# Interface mutations in a minibinder against a SprT-like protein

The target was the SprT-like protein from Bacillota.

Target sequence: MDQQQLQLLTESISRDFFHKPFRHTARFNSRLKTTGGRYLLRSHDIEINPKQYEIFGEEALVSIIKHELVHYHLHIESRGYKHRDPEFRQLLEEVGGARFCQSLPGAIRKEAYKHLYKCTDCNVSFKRKRRVNTAKYVCGRCRGKLIHIISE

Starting minibinder: QPPMSKEELRRRLERILDESARTGVKIEQSEAFQQLLDDYEDYRAENPEEDEEDEEEDGEEVLDFISAAGLIRRLGLDPYLDFVPQ

Co-folded model of the target and the binder:
Amino acid sequence: MDQQQLQLLTESISRDFFHKPFRHTARFNSRLKTTGGRYLLRSHDIEINPKQYEIFGEEALVSIIKHELVHYHLHIESRGYKHRDPEFRQLLEEVGGARFCQSLPGAIRKEAYKHLYKCTDCNVSFKRKRRVNTAKYVCGRCRGKLIHIISE
Amino acid sequence: QPPMSKEELRRRLERILDESARTGVKIEQSEAFQQLLDDYEDYRAENPEEDEEDEEEDGEEVLDFISAAGLIRRLGLDPYLDFVPQ
């Protein structure tokens, strides 16, 4: 899906579900990582994380577009447009939008890891930037004990 | 109402994750988690220049549609992506 197709889809969802025109720009932003999309308050533009479409398909894309269009229409109309506002929550429910986007699988980043842990039961290794309290936490896959591997 | 500190938001998320692990109820279904995200968004509105991975370069104010895993990572609770409490 290219940017023109995204724009047309956003305009059609706005017309079909909100009964109002979308008059600004919808675009993909490949720099987005922890968010599925965002509404830009100054420009009134909408940005979509392309990985949400690539991994989860059109259903996820439509869900994100609906979510951002709720912000858009409420904000332009000077109504409560933040997630906590009752007007936002009501309109989101009416159009069938979601409060949270789906979590992207395997979002492992290459950063400076100082700590290595290993599960003694399943032998899976984990890298972390911060120390993990192994007295409090166990392996999420098998609940085995974790050991801190001291690097040399 | 003053926004919570990042450290307080982190502690609240840790408690929610601990309870989710104990009960098996997904955090996305939790009212407490939804409230936490609202409070995190208030914190972000007051701290737009903070070191976030998805920051807008020109400083334009944005409203993010974040995932549960995204919030866990933003608040530095990476262990919960792979670990559970005892």
């Amino acid at each position: 899906m290219d940017q023109q197709q995204l724009q047309l889809l956003t305009e059609s969802i706005s017309r079909d579900f909100f009964h109002k025109p979308f008059r600004h720009t919808a675009r993909f932003n490949s720099r987005l990582k922890t968010t599925g999309g965002r509404y830009l308050l100054r420009s009134h533009d909408i940005e979509i994380n392309p990985k949400q479409y690539e991994i989860f398909g059109e259903e996820a894309l439509v869900s994100i577009i609906k979510h951002e269009l709720v912000h858009y229409h409420l904000h332009i109309e000077s109504r409560g447009y933040k997630h906590r506002d009752p007007e936002f929550r009501q309109l989101l429910e009416e159009v069938g939008g979601a409060r949270f986007c789906q979590s992207l699988p395997g979002a492992i980043r290459k950063e400076a890891y100082k700590h290595l842990y290993k599960c003694t039961d399943c032998n899976v290794s984990f890298k972390r930037k911060r120390r993990v309290n192994t007295a409090k936490y166990v392996c999420g896959r098998c609940r085995g004990k974790l050991i801190h591997i001291i690097s040399e | 109402q003053p926004p919570m500190s990042k450290e307080e938001l982190r502690r609240r998320l840790e408690r929610i994750l601990d309870e989710s692990a104990r009960t098996g109820v997904k955090i996305e279904q939790s009212e407490a988690f939804q409230q936490l995200l609202d409070d995190y968004e208030d914190y972000r509105a007051e701290n737009p220049e903070e070191d976030e991975e998805d920051e807008e370069e020109d400083g334009e104010e944005v409203l993010d549609f974040i995932s549960a895993a995204g919030l866990i990572r933003r608040l530095g609770l990476d262990p919960y992506l792979d670990f559970v409490p005892q």

All structures and binding effects described here came from computation rather than experiment.

1. The first candidate changed binder phenylalanine 65 to arginine and serine 67 to histidine. Phe65 had occupied a pocket formed by target Ile64, His67 and Ala98 through Cys101, while Ser67 touched target Cys101 and Ser103. The candidate scored below the starting design, which remained the baseline. No reliable pose emerged, although burying arginine's charge was a plausible cost.

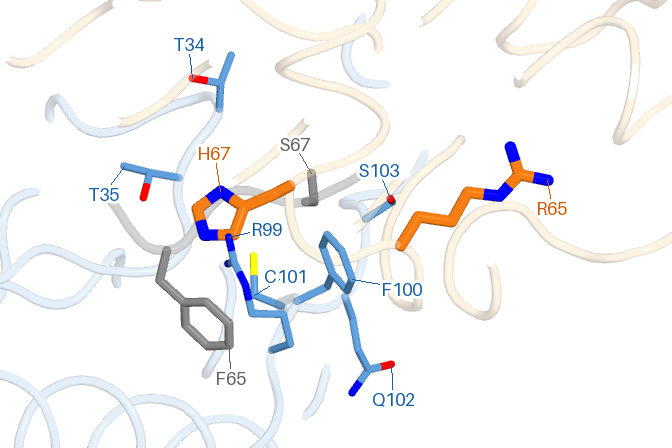
Phenylalanine 65 to arginine and serine 67 to histidine, overlaid on the earlier pose near target Phe100, Cys101 and Ser103 (old side chains gray, new orange, target blue). Here and below, any dashes link polar atoms that lie close in one sampled model; the text follows the consensus of the predictions, so the two can differ.

2. Next came aspartate 64 to arginine and proline 79 to aspartate. Asp64 had formed a salt bridge with target Arg38, and Pro79 had touched target Val132. The pair was predicted to stabilize the complex and became the baseline. Asp79 paired with target Arg128, and binder Ile66 gained a backbone hydrogen bond to target Cys101. These gains may have outweighed placing Arg64 near the similarly charged Arg38.

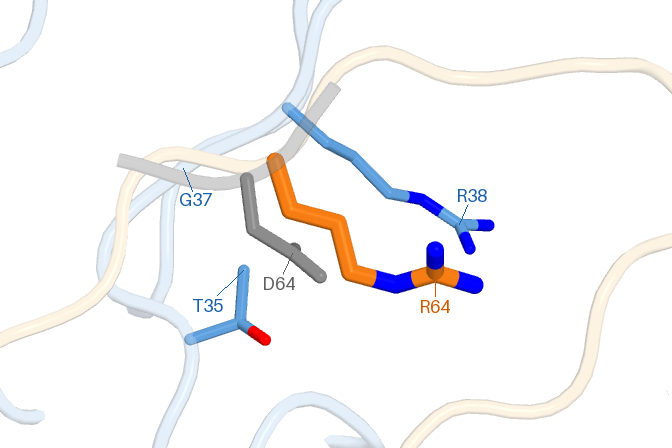
Aspartate 64 to arginine, beside target Thr35, Gly37 and Arg38.

3. Phenylalanine 65 to histidine, in the pocket, accompanied arginine 73 to histidine, at a position grazing target Ser103 and Leu104. Predicted binding was essentially unchanged, and neither was kept. His65 hydrogen-bonded to the backbone of target Ala98, Arg99 and Cys101, perhaps offsetting reduced hydrophobic burial, while His73 met target Ile108.

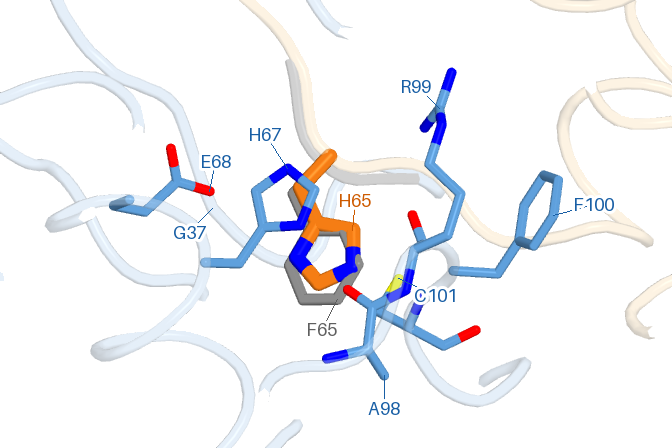
Phenylalanine 65 to histidine, among target His67, Ala98, Arg99 and Cys101.

4. This candidate combined aspartate 38 to tryptophan, alanine 68 to methionine and phenylalanine 83 to serine. On the target, Asp38 had paired with Arg99, Ala68 had touched Phe100, and Phe83 had nestled among Phe126, Arg128, Val132, Tyr137 and Leu146. It was a poorer predicted binder than the baseline. Met68 still touched Phe100, but Trp38 lost the salt bridge and Ser83 left the largely hydrophobic patch uncovered; either loss could have been responsible.

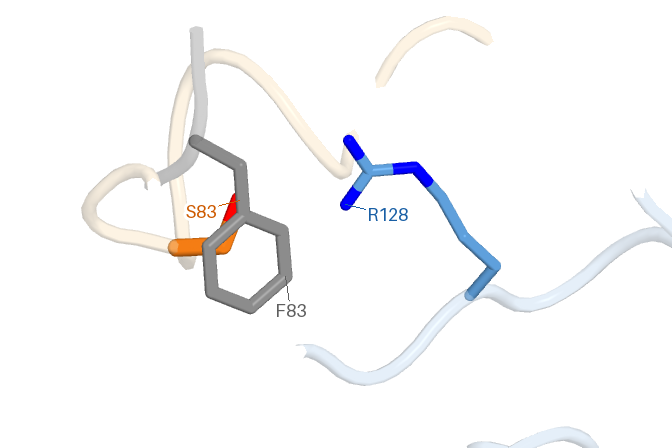
Phenylalanine 83 to serine near target Arg128, with the old binder overlaid on the new pose.

5. Glutamate 53 to glutamine was paired with phenylalanine 65 to asparagine in the pocket. Glu53 had contacted target Lys33 and Thr34. Together the mutations were predicted to destabilize the complex. Gln53 made no lasting contact, and Asn65 kept its strand pairing but lay against only target His67, suggesting that it was too small for the pocket.

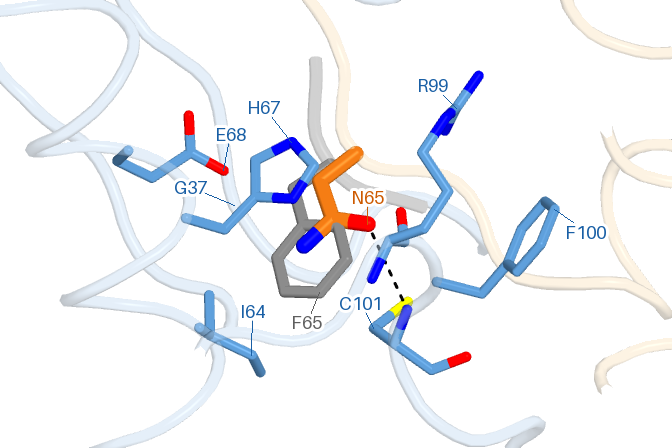
Phenylalanine 65 to asparagine, among target Ile64, His67, Phe100 and Cys101.

6. Three mutations followed: leucine 63 to arginine, arginine 64 to glutamate and aspartate 79 to serine. Leu63 had rested against target Tyr39, Leu41, His71 and Tyr81, Arg64 against target Thr35, and Asp79 had paired with target Arg128. The result scored below the baseline. Arg63 brought positive charge near target Lys82, Glu64 formed no bridge to target Arg38, and Ser79 gave up the Arg128 pairing. Electrostatics probably contributed, though no single cause was isolated.

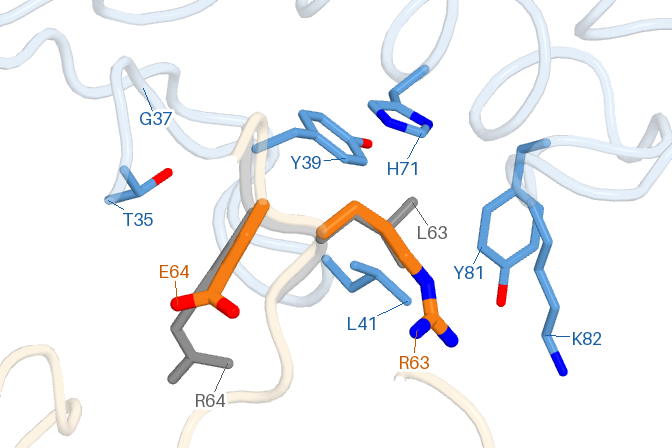
Leucine 63 to arginine and arginine 64 to glutamate, near target Thr35, Tyr39, Tyr81 and Lys82.

7. Glutamate 14 to isoleucine altered a position without lasting contacts, and glutamate 53 to aspartate one touching target Lys33 and Thr34. The candidate scored level with the baseline, which stayed in place. Ile14 remained disengaged and Asp53 reached both neighbours, so the shorter acid apparently sufficed.

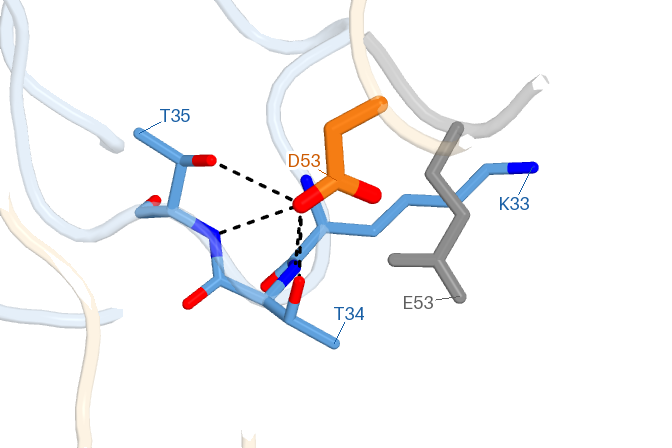
Glutamate 53 to aspartate, beside target Lys33, Thr34 and Thr35.

8. Leucine 63 to isoleucine and phenylalanine 65 to histidine changed the strand residues facing target Tyr39 and the Phe100 pocket, respectively. Predicted stability hardly moved, and the baseline was retained. Ile63 lost its packing against Tyr39 but kept its other contacts, while His65 again bonded to the pocket's backbone. Both looked like tolerable substitutes.

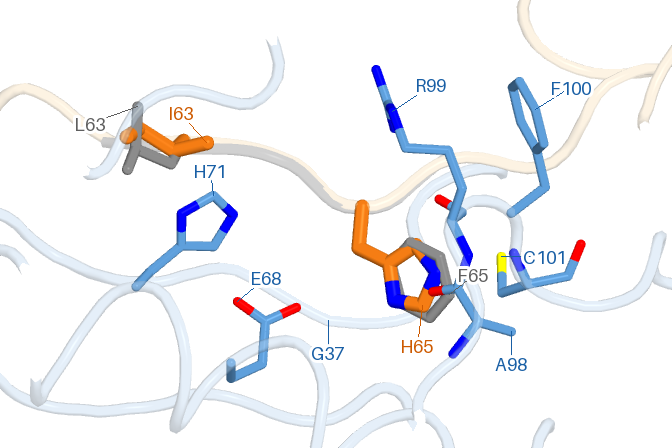
Leucine 63 to isoleucine and phenylalanine 65 to histidine, near target His71, Phe100 and Cys101.

9. Leucine 37 to glycine was combined with phenylalanine 65 to histidine; both original residues had touched target Phe100. This was a better predicted binder and became the baseline. Gly37 only brushed target Arg99, His65 made its hydrogen bonds in the pocket, and binder Asp38 gained contact with target His83. Because the earlier His65 candidates had been neutral, removing leucine may have helped the helix settle, but glycine was never tested alone.

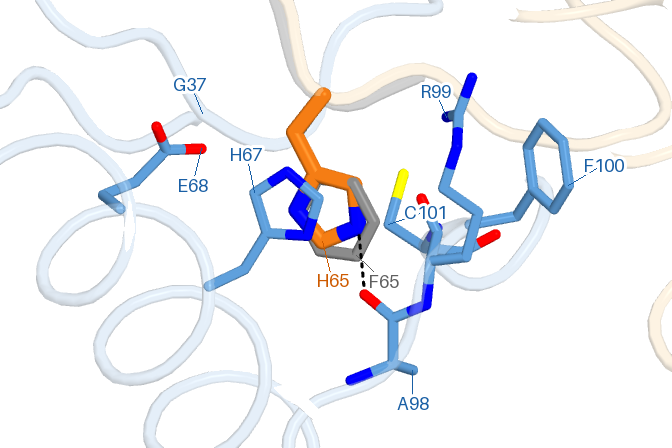
Phenylalanine 65 to histidine, with target Gly37, His67, Arg99 and Phe100.

10. The next candidate carried isoleucine 27 to proline, alanine 68 to proline and arginine 73 to histidine. Ile27 had lacked a stable partner, Ala68 had skimmed target Phe100, and Arg73 had touched target Ile108. It scored above the baseline, and all three mutations were carried forward. Pro68 now rested on Phe100, His73 kept the Ile108 contact, and Pro27 remained disengaged. The prolines may have stiffened the bound conformation, although the individual contributions were unresolved.

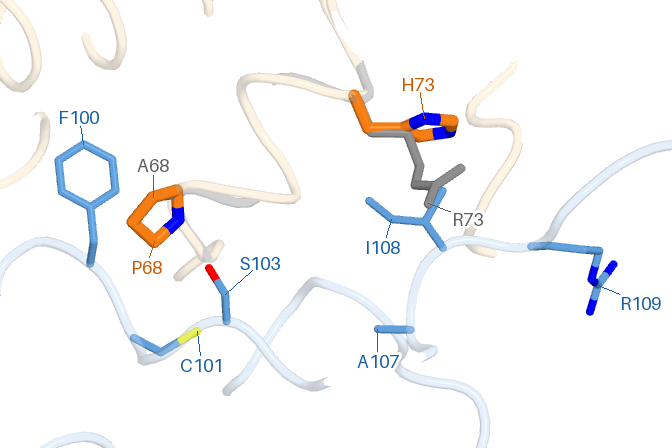
Alanine 68 to proline and arginine 73 to histidine, near target Phe100, Ser103 and Ile108.

11. Serine 67 to glutamate came with aspartate 79 to glutamate and phenylalanine 83 to isoleucine. On the target, Ser67 had contacted Thr34, Cys101 and Ser103, Asp79 had paired with Arg128, and Phe83 had covered the Phe126 patch. The combination was predicted to destabilize the complex. Glu67 gained contacts and Glu79 switched to target Arg130, but Ile83 retained only target Tyr137 and Leu146, and binder Asp82 lost its Arg128 bridge. Losses around the patch probably dominated.

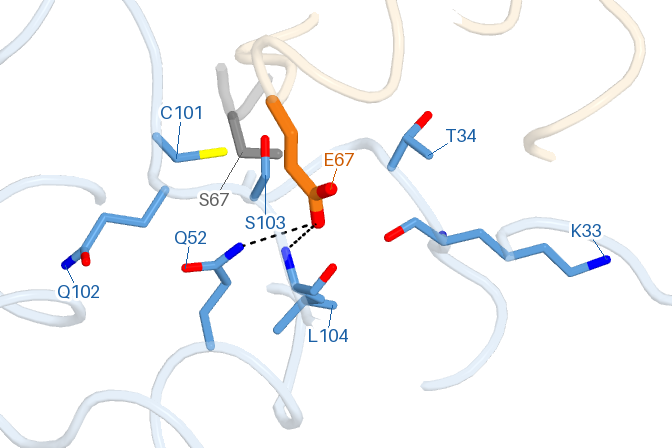
Serine 67 to glutamate, among target Thr34, Gln52, Ser103 and Leu104.

12. Glutamate 31 to aspartate and glutamate 41 to phenylalanine altered acids paired with target Arg89 and Arg99, respectively; Glu41 had also hydrogen-bonded to target His83. A poorer predicted binder resulted. Neither replacement held a contact, suggesting that this basic surface called for both negative charge and sufficient reach.

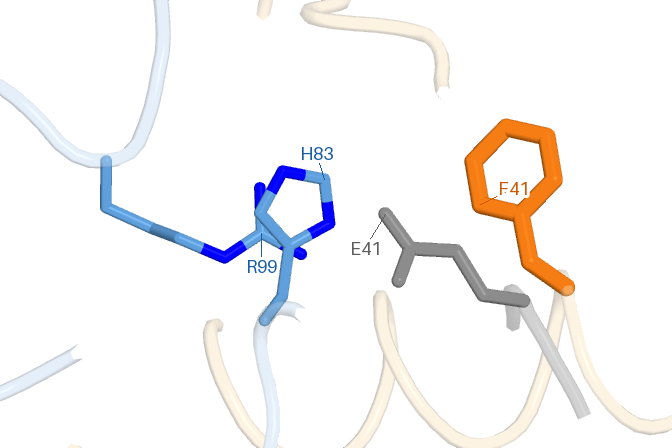
Glutamate 41 to phenylalanine, near target His83 and Arg99.

13. Aspartate 58 to glutamate was tested with isoleucine 66 to glutamine. Asp58 had lacked a regular partner, whereas Ile66 had shared a backbone hydrogen bond with target Cys101. The candidate scored about the same as the baseline and was not adopted. Glu58 paired with target Arg31, and Gln66 added hydrogen bonds to target Thr34 and Thr35. These polar contacts may merely have repaid the cost of displacing water.

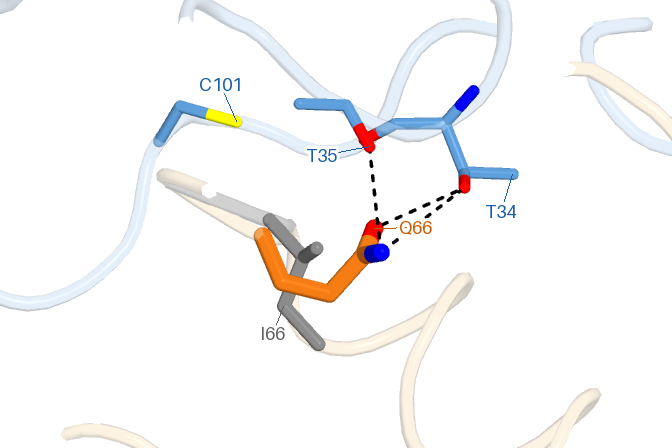
Isoleucine 66 to glutamine, beside target Thr34, Thr35 and Cys101.

14. Glutamine 35 to serine joined proline 85 to glutamate. Gln35 had grazed target Arg84 and Arg89, and Pro85 had lain against target Tyr137. The pair scored below the baseline. Ser35 made no lasting contact; Glu85 gained a salt bridge to target Lys136, but binder Tyr80, Phe83 and Val84 each lost some packing. Proline may have held this segment in a favorable shape.

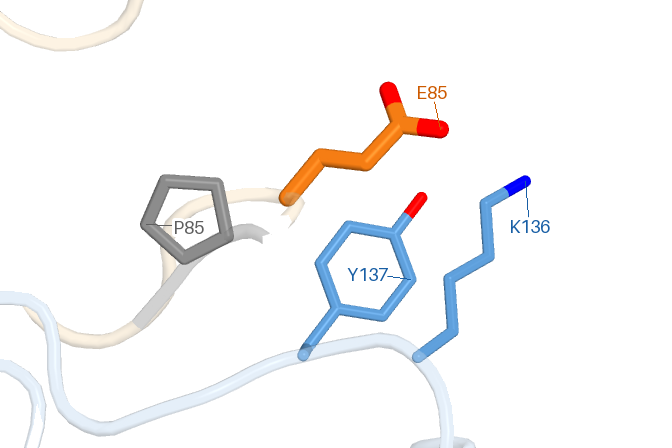
Proline 85 to glutamate, beside target Lys136 and Tyr137.

15. Glutamate 41 to arginine and phenylalanine 83 to histidine changed a partner of target Arg99 and the ring covering the target's Phe126 patch. They were predicted to destabilize the complex severely. Arg41 forfeited the salt bridge, while His83 contacted only target Phe126 and Arg128. Binder His65 also lost hydrogen bonds to target Ala98 and Arg99. Charge reversal and reduced hydrophobic burial probably compounded each other.

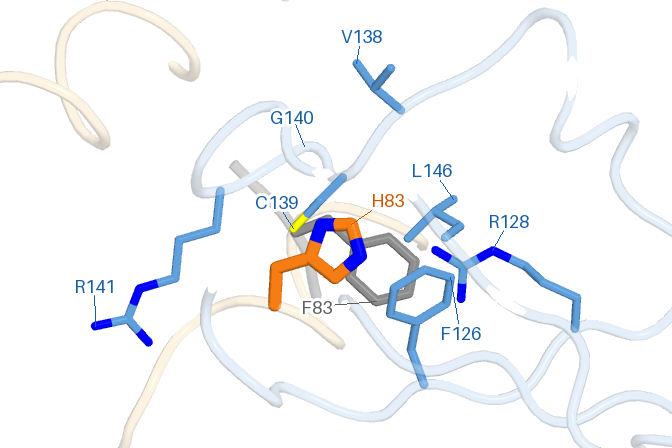
Phenylalanine 83 to histidine, among target Phe126, Arg128, Val138 and Leu146.

16. Glutamate 55 to aspartate, at a disengaged loop position, accompanied leucine 63 to isoleucine, facing target Tyr39, Leu41, His71 and Tyr81. Predicted binding showed little change, leaving the baseline in place. Asp55 scarcely reached target Arg31, and Ile63 again gave up only the packing against Tyr39, consistent with either aliphatic residue fitting there.

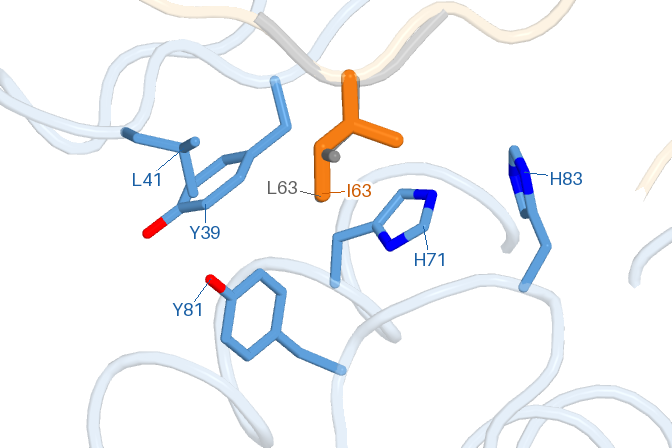
Leucine 63 to isoleucine, among target Tyr39, Leu41, His71 and Tyr81.

The best design was candidate 10, a far better predicted binder than the start, with a confidently modelled interface. It carried Pro27, Gly37, Arg64, His65, Pro68, His73 and Asp79.

Final sequence: QPPMSKEELRRRLERILDESARTGVKPEQSEAFQQLGDDYEDYRAENPEEDEEDEEEDGEEVLRHISPAGLIHRLGLDDYLDFVPQ

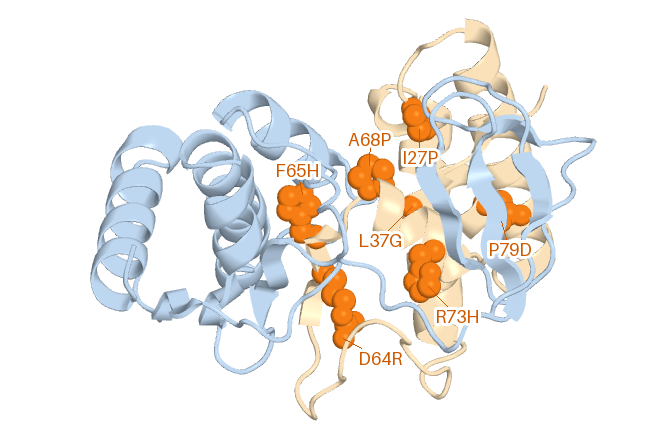
The final complex, with the target pale blue, the binder pale orange and side chains differing from the start as orange spheres.

Overall, the predictions favored a binder strand paired with target Gly36, Gly37 and Tyr39, carrying leucine or isoleucine at position 63 and a pocket-filling ring, histidine or phenylalanine, at 65. On the binder's second strand they favored a large hydrophobic ring, Phe83, over target Phe126, Val132 and Leu146, with Pro85 nearby. Acids suited the basic surfaces: binder Glu31, Asp38 and Glu41 facing target Arg89 and Arg99, and binder Asp79 and Asp82 facing target Arg128. Binder Gly37, Pro27 and Pro68 were favored within combinations, their separate effects unknown.

With the same caution about combined mutations, the predictions argued against arginine at binder positions 41, 63 or 65, asparagine at 65, smaller or polar residues at 83, and aromatics in place of the paired acids. Added hydrogen bonds or salt bridges did not reliably improve predicted binding, particularly when existing packing was lost alongside them.